Client: A tryptophan on a target loop marks this site, alongside a leucine-proline-methionine stretch and several charged side chains. The target is a DUF4174 domain-containing protein from Rhodobacterales, and the design is a 63-residue minibinder that meets it with two helices.

Target: MKPILTAVFAGLFALPLTAQEAADTIATVPGPSIFIDGTDVELKQFLWKNRPLIVFADSPDDPRFVQQMELLTKRADELAQRDVVVLTDTDPDARGPLRQRLHPRGFMLVLMVKDGTIYLRKPLPWDVREISRTIDKLPMRQQEIRERRAAPGADKTTGPS

Starting binder: MSEADKAEDRKYRKAIRKEFLKQMAEVKAKVKADPGNPALRIEYKMYKNRFKEWKKEVKMLEQ

Predicted starting complex, target first:
Amino acid sequence: MKPILTAVFAGLFALPLTAQEAADTIATVPGPSIFIDGTDVELKQFLWKNRPLIVFADSPDDPRFVQQMELLTKRADELAQRDVVVLTDTDPDARGPLRQRLHPRGFMLVLMVKDGTIYLRKPLPWDVREISRTIDKLPMRQQEIRERRAAPGADKTTGPS
Amino acid sequence: MSEADKAEDRKYRKAIRKEFLKQMAEVKAKVKADPGNPALRIEYKMYKNRFKEWKKEVKMLEQ
């Protein structure tokens, strides 16, 4: 019982006894995990469901990869609202399926639409507000917005209550 | 983009169109079987609208 009470006090005591414990807690809690390891992923599972945003780099320590992942993490809810999944591949030596199809060099972003067509490629970190704006120009996205407005229970009362 | 990549994209797009048409036909059949159900009519209209907008998106992105 007392070791269990120590864990309960960690919640009250707070925020982090260690950065590792906080990271483990986040990793184990069910949430909107739109971030997926893309080194051995095929795109078929995402057809008609998601818009893949693929983040390629030569290593996980690439400063552009680190910057891009920080930007995406801070606004993950905006990406999730647009059915985005973030597929990361920082292992060029694995020669995974995404690399074989897309042939990236160094740091590269690839945004795909729901039918698997490439929308855009970017060789530098990309801000989520701009990603969102770019997605919002898509006819399918505009139709999704109209459908959300027309759905029962998604009316004008979804604003501040 | 290689010719093989373009052919693969066309193959995927053809399969996606076929699946859209199949799903629309299935919902249309449900509407016919239960004509007093407004939720089915709304669902069918949503599929029709999605298909129309998807065709616009293909045209927007196509070379």

Consultant: The structures here are computed, and so is every effect on binding, which reflects how a prediction rates the interface rather than any measurement. Each variant is compared with the reference, the best design up to that point.

Client: What comes of histidine in place of Glu57, on the binder's second helix?

Consultant: That variant is expected to be a much weaker binder. Glu57 lies against target Val113, Leu138, Pro139 and Met140, and hydrogen-bonds to the Met140 backbone. With histidine, no reliable binding arrangement emerges, so I can only infer that the ring fits poorly.

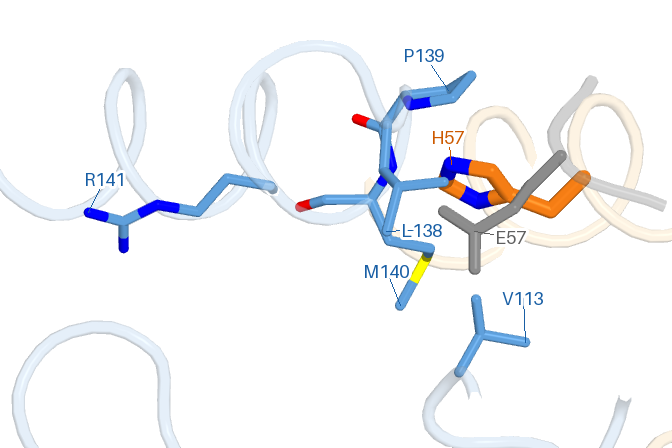
Histidine (orange) in place of Glu57 (gray), overlaid on the reference pose, with target Val113, Leu138, Pro139 and Met140 in blue. Here and below, any dashes link polar atoms that lie close in one sampled model; the discussion ignores those that don't recur across predictions.

Client: And asparagine in place of Lys56, next door?

Consultant: Binding is predicted to stay about the same. Either side chain rests on target Pro139, which suggests that lysine's charge adds little. The reference keeps Lys56.

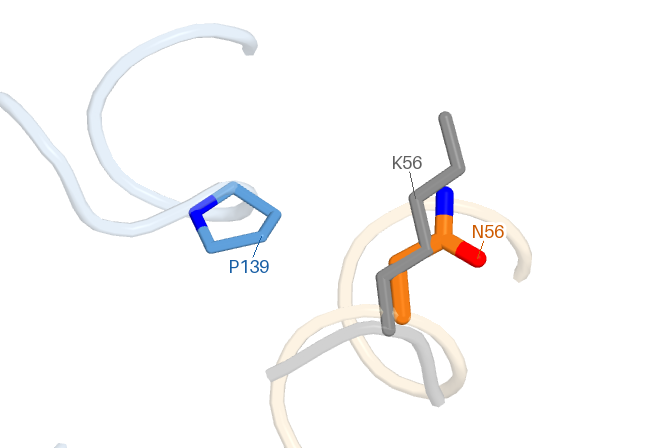
Asparagine in place of Lys56, beside target Pro139.

Client: What about tyrosine in place of Trp54, on the same helix?

Consultant: No real change is expected, so Trp54 stays. Tyrosine reproduces the packing against target Trp48, Asp115 and Met140 and the hydrogen bond to Asp115, as an aromatic ring with a polar group plausibly can.

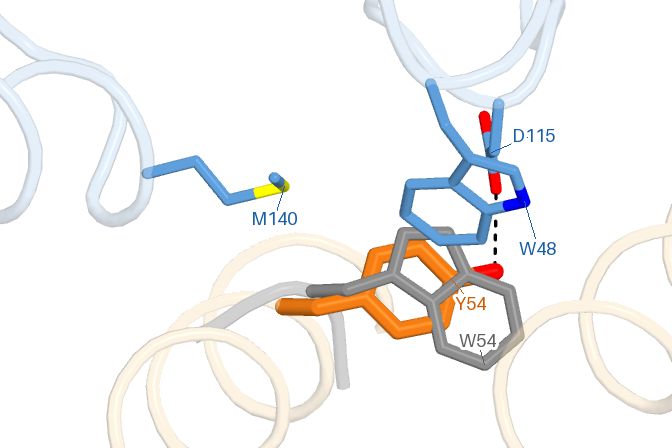
Tyrosine in place of Trp54, with target Trp48, Asp115 and Met140.

Client: Suppose we pair aspartate in place of Arg50 with phenylalanine in place of Glu53?

Consultant: Together they are predicted to diminish binding sharply. In the reference, these second-helix residues form salt bridges, Arg50 to target Glu147 and Glu53 to target Arg146. The variant has no trustworthy placement. Aspartate may repel Glu147 or phenylalanine may crowd the surface, but their effects cannot be separated.

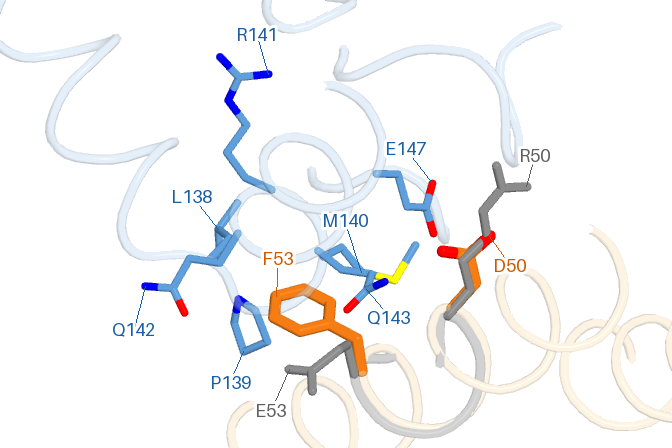
Aspartate in place of Arg50 and phenylalanine in place of Glu53, overlaid on the reference pose near target Pro139, Met140, Gln143 and Glu147.

Client: On the first helix, how does isoleucine in place of Phe20 fare?

Consultant: It is expected to bind about as well, and is not adopted. Isoleucine still meets target Trp48, so that contact apparently needs no aromatic ring.

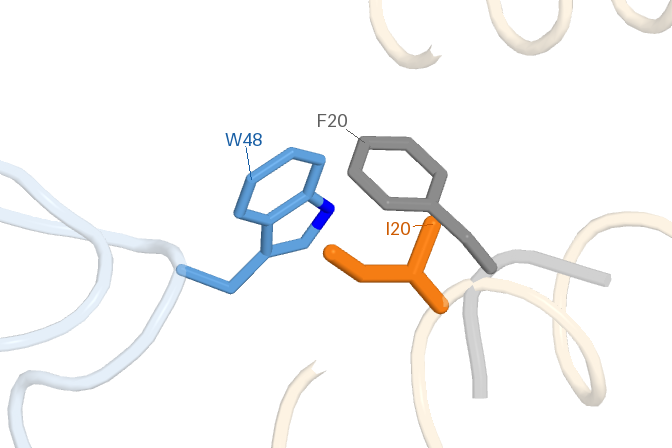
Isoleucine in place of Phe20, beside target Trp48.

Client: And leucine in place of Arg50 with alanine in place of Glu53?

Consultant: This variant is expected to be a stronger binder and becomes the reference. Both salt bridges go: Leu50 only grazes target Met140, while Ala53 keeps the packing against target Pro139, Met140 and Gln143. The binder shifts, and its Asp5 gains contact with target Ile118 and a salt bridge to target Arg121. Shedding long charged side chains may let the helices settle better, though neither mutation can take sole credit.

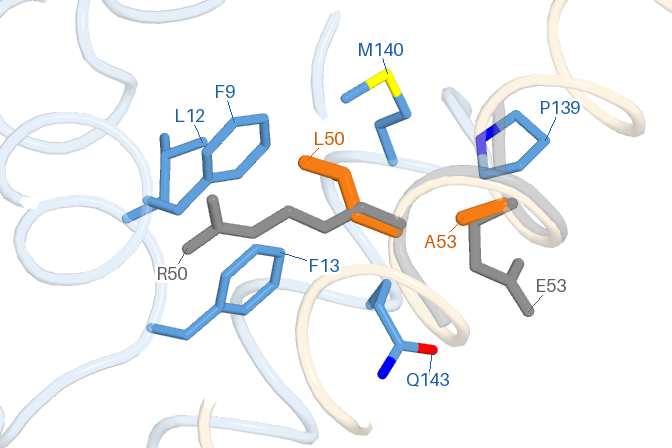
Leucine in place of Arg50 and alanine in place of Glu53, with target Pro139, Met140 and Gln143.

Client: From there, what does arginine in place of Glu57 do?

Consultant: It is predicted to diminish binding greatly, and the complex becomes too uncertain to read contacts from. Glutamate can accept a hydrogen bond from the backbone of target Met140. Arginine is longer, positive and a donor, so it probably suits that spot badly.

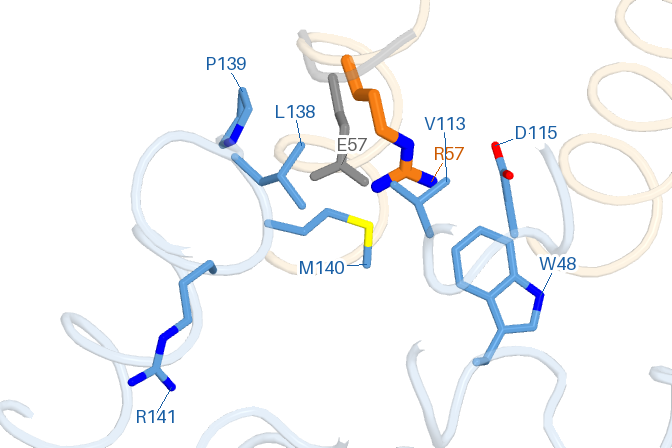
Arginine in place of Glu57, overlaid on the reference pose near target Leu138, Pro139, Met140 and Arg141.

Client: How about asparagine in place of Asp9, on the first helix?

Consultant: That mutation is predicted to boost binding and is carried forward. Asn9 gives up a salt bridge to target Arg101, but keeps the contact with target Thr117 and the hydrogen bond to the backbone of target Ile118, and now packs against Ile118 too. A neutral amide may be easier to bury there than a charge.

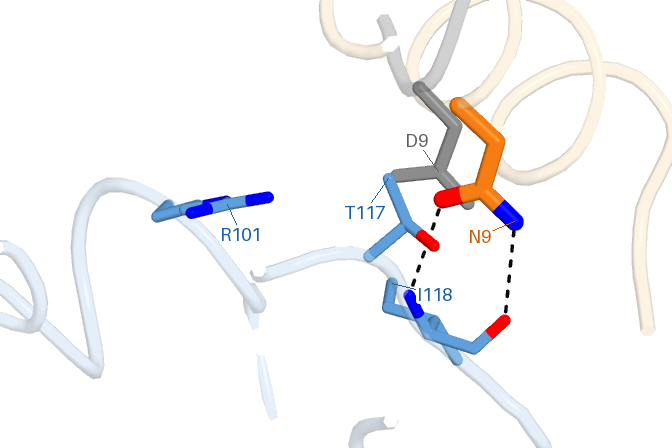
Asparagine in place of Asp9, with target Arg101, Thr117 and Ile118.

Client: What does tyrosine in place of Trp54 do in this reference?

Consultant: Here the variant is expected to be a weaker binder. Both rings touch target Trp48, Asp115 and Met140 and hydrogen-bond to Asp115, so the contacts don't explain the drop. A mutation tolerated in one background can cost something in another.

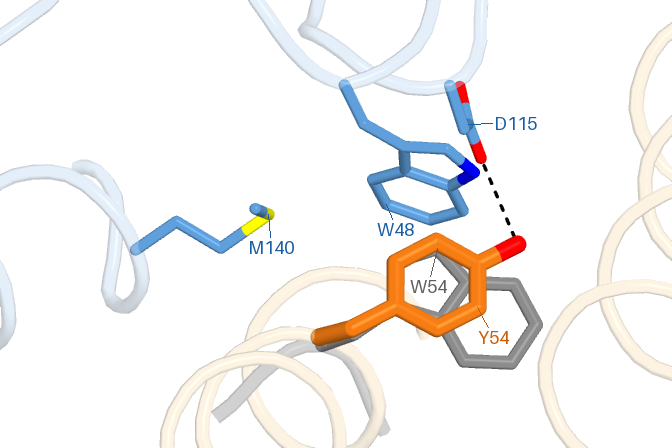
Tyrosine in place of Trp54, among target Trp48, Asp115 and Met140.

Client: Take leucine in place of Glu57 with tryptophan in place of Met60. What happens?

Consultant: Predicted binding is about level, and the reference stands. In a shifted pose, Leu57 touches target Val113 and Leu138 but lacks the backbone hydrogen bond. Trp60 keeps methionine's contacts with target Leu138 and Pro139 and adds Tyr119 and Lys137. The broader packing may offset the lost bond.

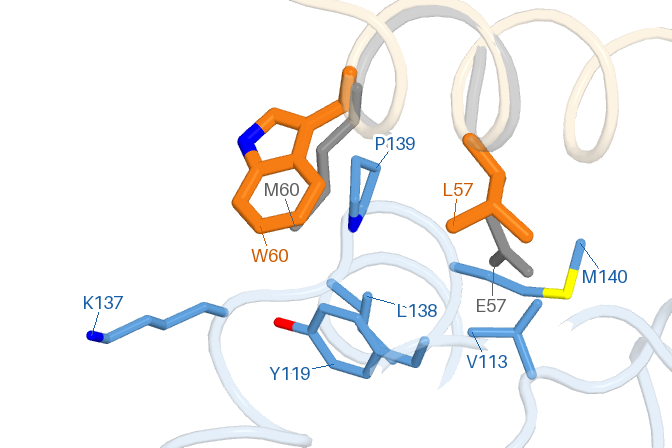
Leucine in place of Glu57 and tryptophan in place of Met60, with target Val113, Tyr119, Lys137 and Leu138.

Client: And leucine in place of both Ile16 and Gln23, on the first helix?

Consultant: The pair is predicted to diminish binding. Leu16 retains target Leu47 and Trp48 and adds Asp115, while Leu23 merely brushes target Leu5, where glutamine has no steady partner. These contacts offer no clear cause, and either mutation could be responsible.

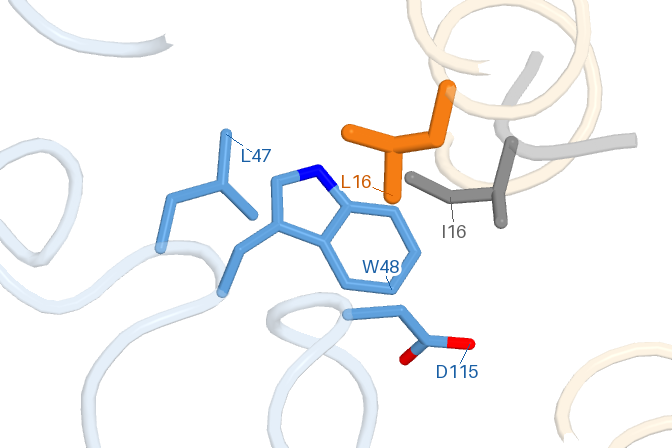
Leucine in place of Ile16, with target Leu47, Trp48 and Asp115.

Client: What about tryptophan in place of Asn9?

Consultant: This is expected to be a far weaker binder. The hydrogen bond to the backbone of target Ile118 disappears, and the ring only skims target Arg101, Gly116 and Ile118. The binder moves, and its Asp5 and Arg13 lose their salt bridges to target Arg121 and Asp115. Tryptophan seems too bulky for this spot.

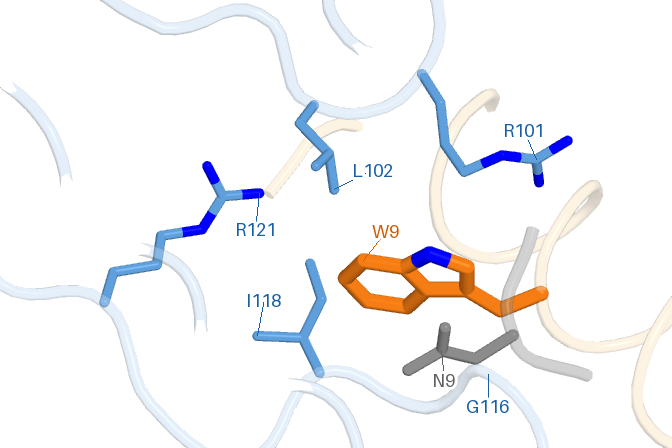
Tryptophan in place of Asn9, with target Arg101, Gly116, Ile118 and Arg121.

Client: And alanine in place of Ile16?

Consultant: It is predicted to boost binding, and joins the reference. Ala16 gives up target Leu47 but touches target Trp48 and Asp115, and its backbone hydrogen-bonds to Trp48. Binder Glu19 takes over the Leu47 contact, while binder Met46 and Asn49 reach target Glu147 and Gln143, respectively. The small side chain probably lets the helix approach the tryptophan more closely.

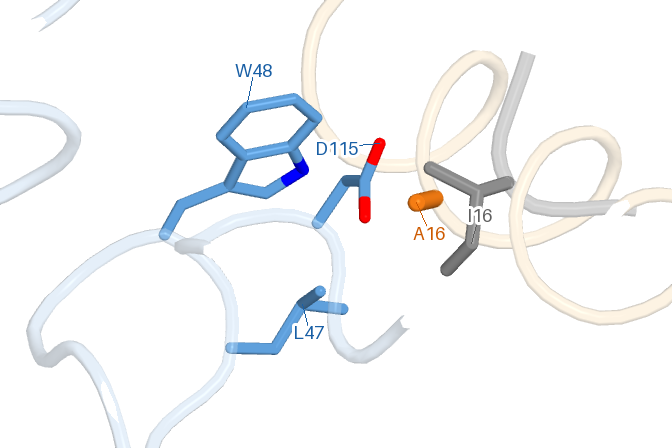
Alanine in place of Ile16, with target Leu47, Trp48 and Asp115.

Client: How does methionine in place of Gln23 compare?

Consultant: Binding is expected to be essentially unchanged, so Gln23 remains. Glutamine now lies against target Pro160, whereas methionine meets target Trp48, apparently an even trade.

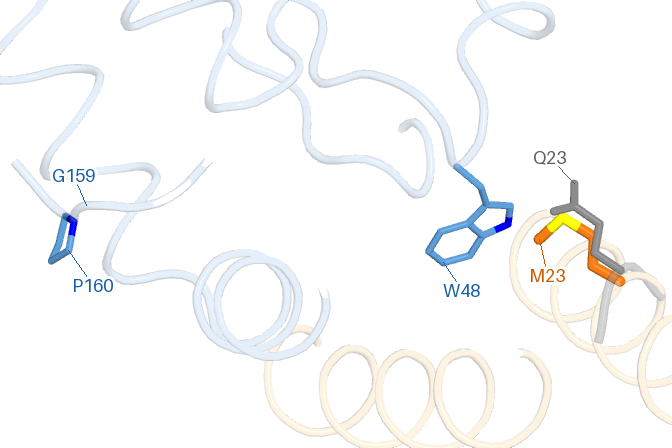
Methionine in place of Gln23, with target Trp48, Gly159 and Pro160.

Client: What of aspartate in place of Asn49, on the second helix?

Consultant: The prediction is for similar binding, and Asn49 stays. Aspartate still touches target Gln143, but exchanges a hydrogen bond to target Glu147 for a like charge beside it. That would usually be unfavorable, so this contact seems to matter little.

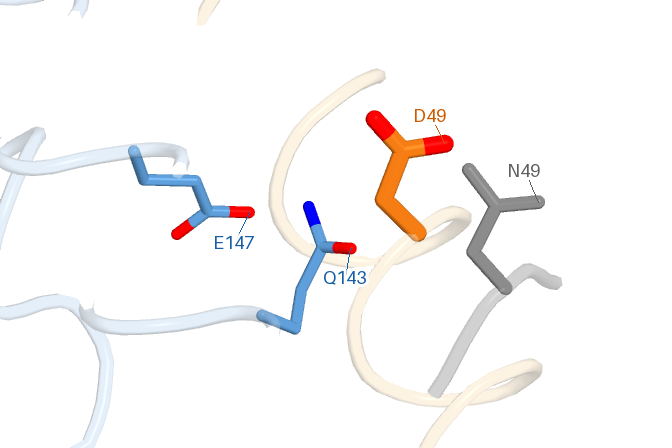
Aspartate in place of Asn49, with target Gln143 and Glu147.

Client: And tyrosine in place of both Glu19 and Leu50?

Consultant: The variant is expected to be neither stronger nor weaker, and is set aside. Tyr19 keeps target Leu47 and adds Trp48, while Tyr50 keeps target Met140 and Gln143 and adds Glu144 and Glu147. Binder Tyr47 loses target Pro160. Touching more residues need not improve an interface.

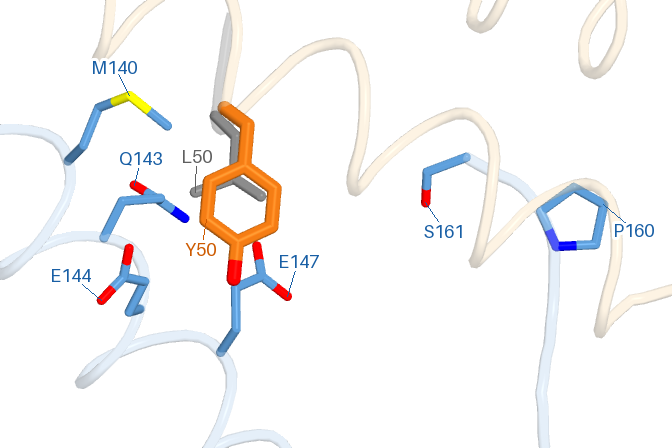
Tyrosine in place of Leu50, with target Met140, Gln143, Glu144 and Glu147.

Client: What follows from arginine in place of both Met46 and Leu50?

Consultant: Predicted binding hardly moves, and neither is kept. Arg46 lies against target Glu147, as methionine does. Arg50 forms a salt bridge to Glu147 but sits near the positive target Lys114, and binder Asn49 loses its hydrogen bond to Glu147. The gains and losses may cancel.

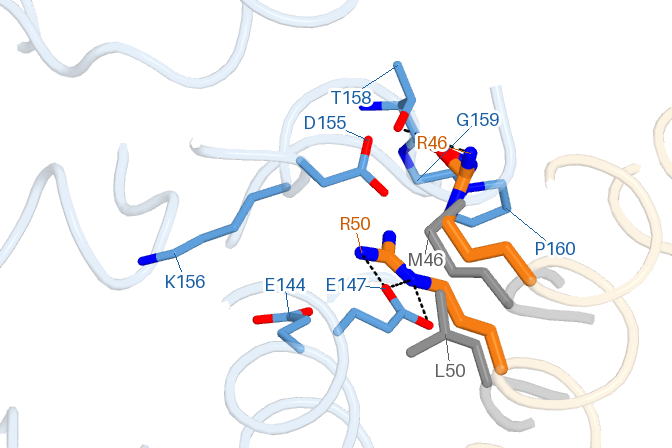
Arginine in place of Met46 and Leu50, with target Glu144, Glu147 and Thr158.

Client: How about aspartate in place of Glu19?

Consultant: It is expected to be a comparable binder, leaving the reference as it is. The shorter acid still reaches target Leu47, so length seems unimportant at this first-helix position.

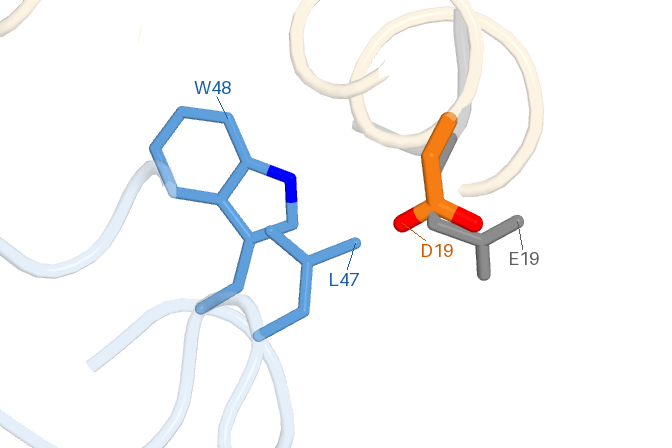
Aspartate in place of Glu19, with target Leu47 and Trp48.

Client: And valine in place of Leu50 with isoleucine in place of Glu57?

Consultant: That combination is predicted to diminish binding. Val50 keeps target Met140 but trades Gln143 for Ser161. Ile57 preserves glutamate's packing without its hydrogen bond, and binder Met60 slips from target Leu138 and Pro139 to Tyr119. The lost bond may contribute, as may placing two beta-branched residues in a helix.

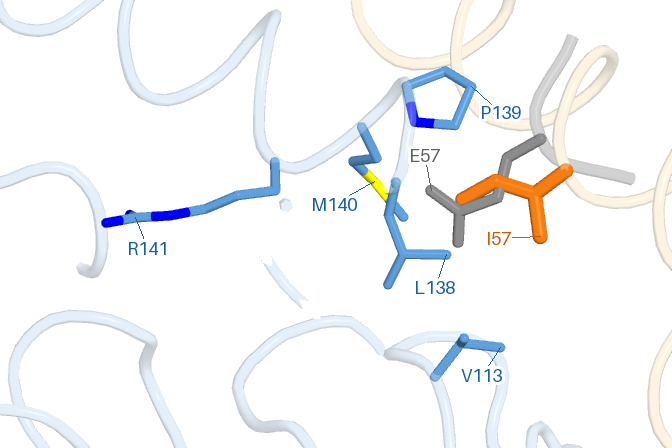
Isoleucine in place of Glu57, with target Leu138, Pro139 and Met140.

Client: Which design ranks highest overall?

Consultant: The one with asparagine in place of Asp9, alanine in place of Ile16, leucine in place of Arg50 and alanine in place of Glu53. It is expected to be a much stronger binder than the start, and its interface is predicted with confidence.

Final binder: MSEADKAENRKYRKAARKEFLKQMAEVKAKVKADPGNPALRIEYKMYKNLFKAWKKEVKMLEQ

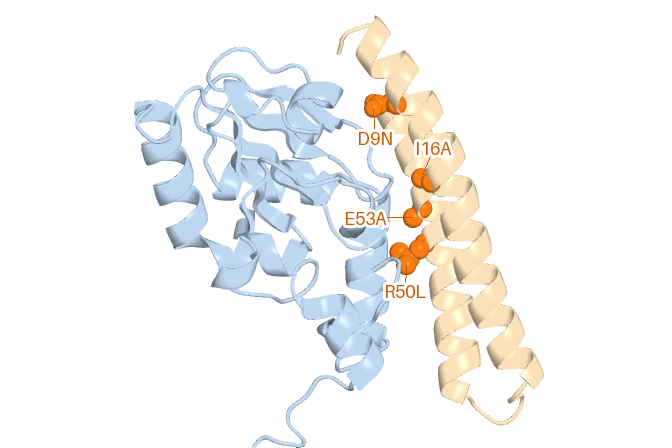
The final complex, with the target pale blue, the binder pale orange and side chains that differ from the start as orange spheres.

Client: So what does this target want from a binder?

Consultant: On the binder's first helix, the predictions favor a neutral amide at position 9, bonded to the backbone of target Ile118, and a small residue at 16 against target Trp48. Salt bridges from binder Asp5 and Arg13 accompany them.

On the second helix, they favor tryptophan at 54, among target Trp48, Asp115 and Met140, and glutamate at 57, bonded to the Met140 backbone. Leucine at 50 and alanine at 53 are favored as a pair. Positions 19, 20, 49 and 56 look more forgiving.

They argue against tryptophan at 9, histidine or arginine at 57, and aspartate at 50 combined with phenylalanine at 53. Among these variants, replacing Glu57 preserves predicted binding only when leucine there comes with tryptophan at 60.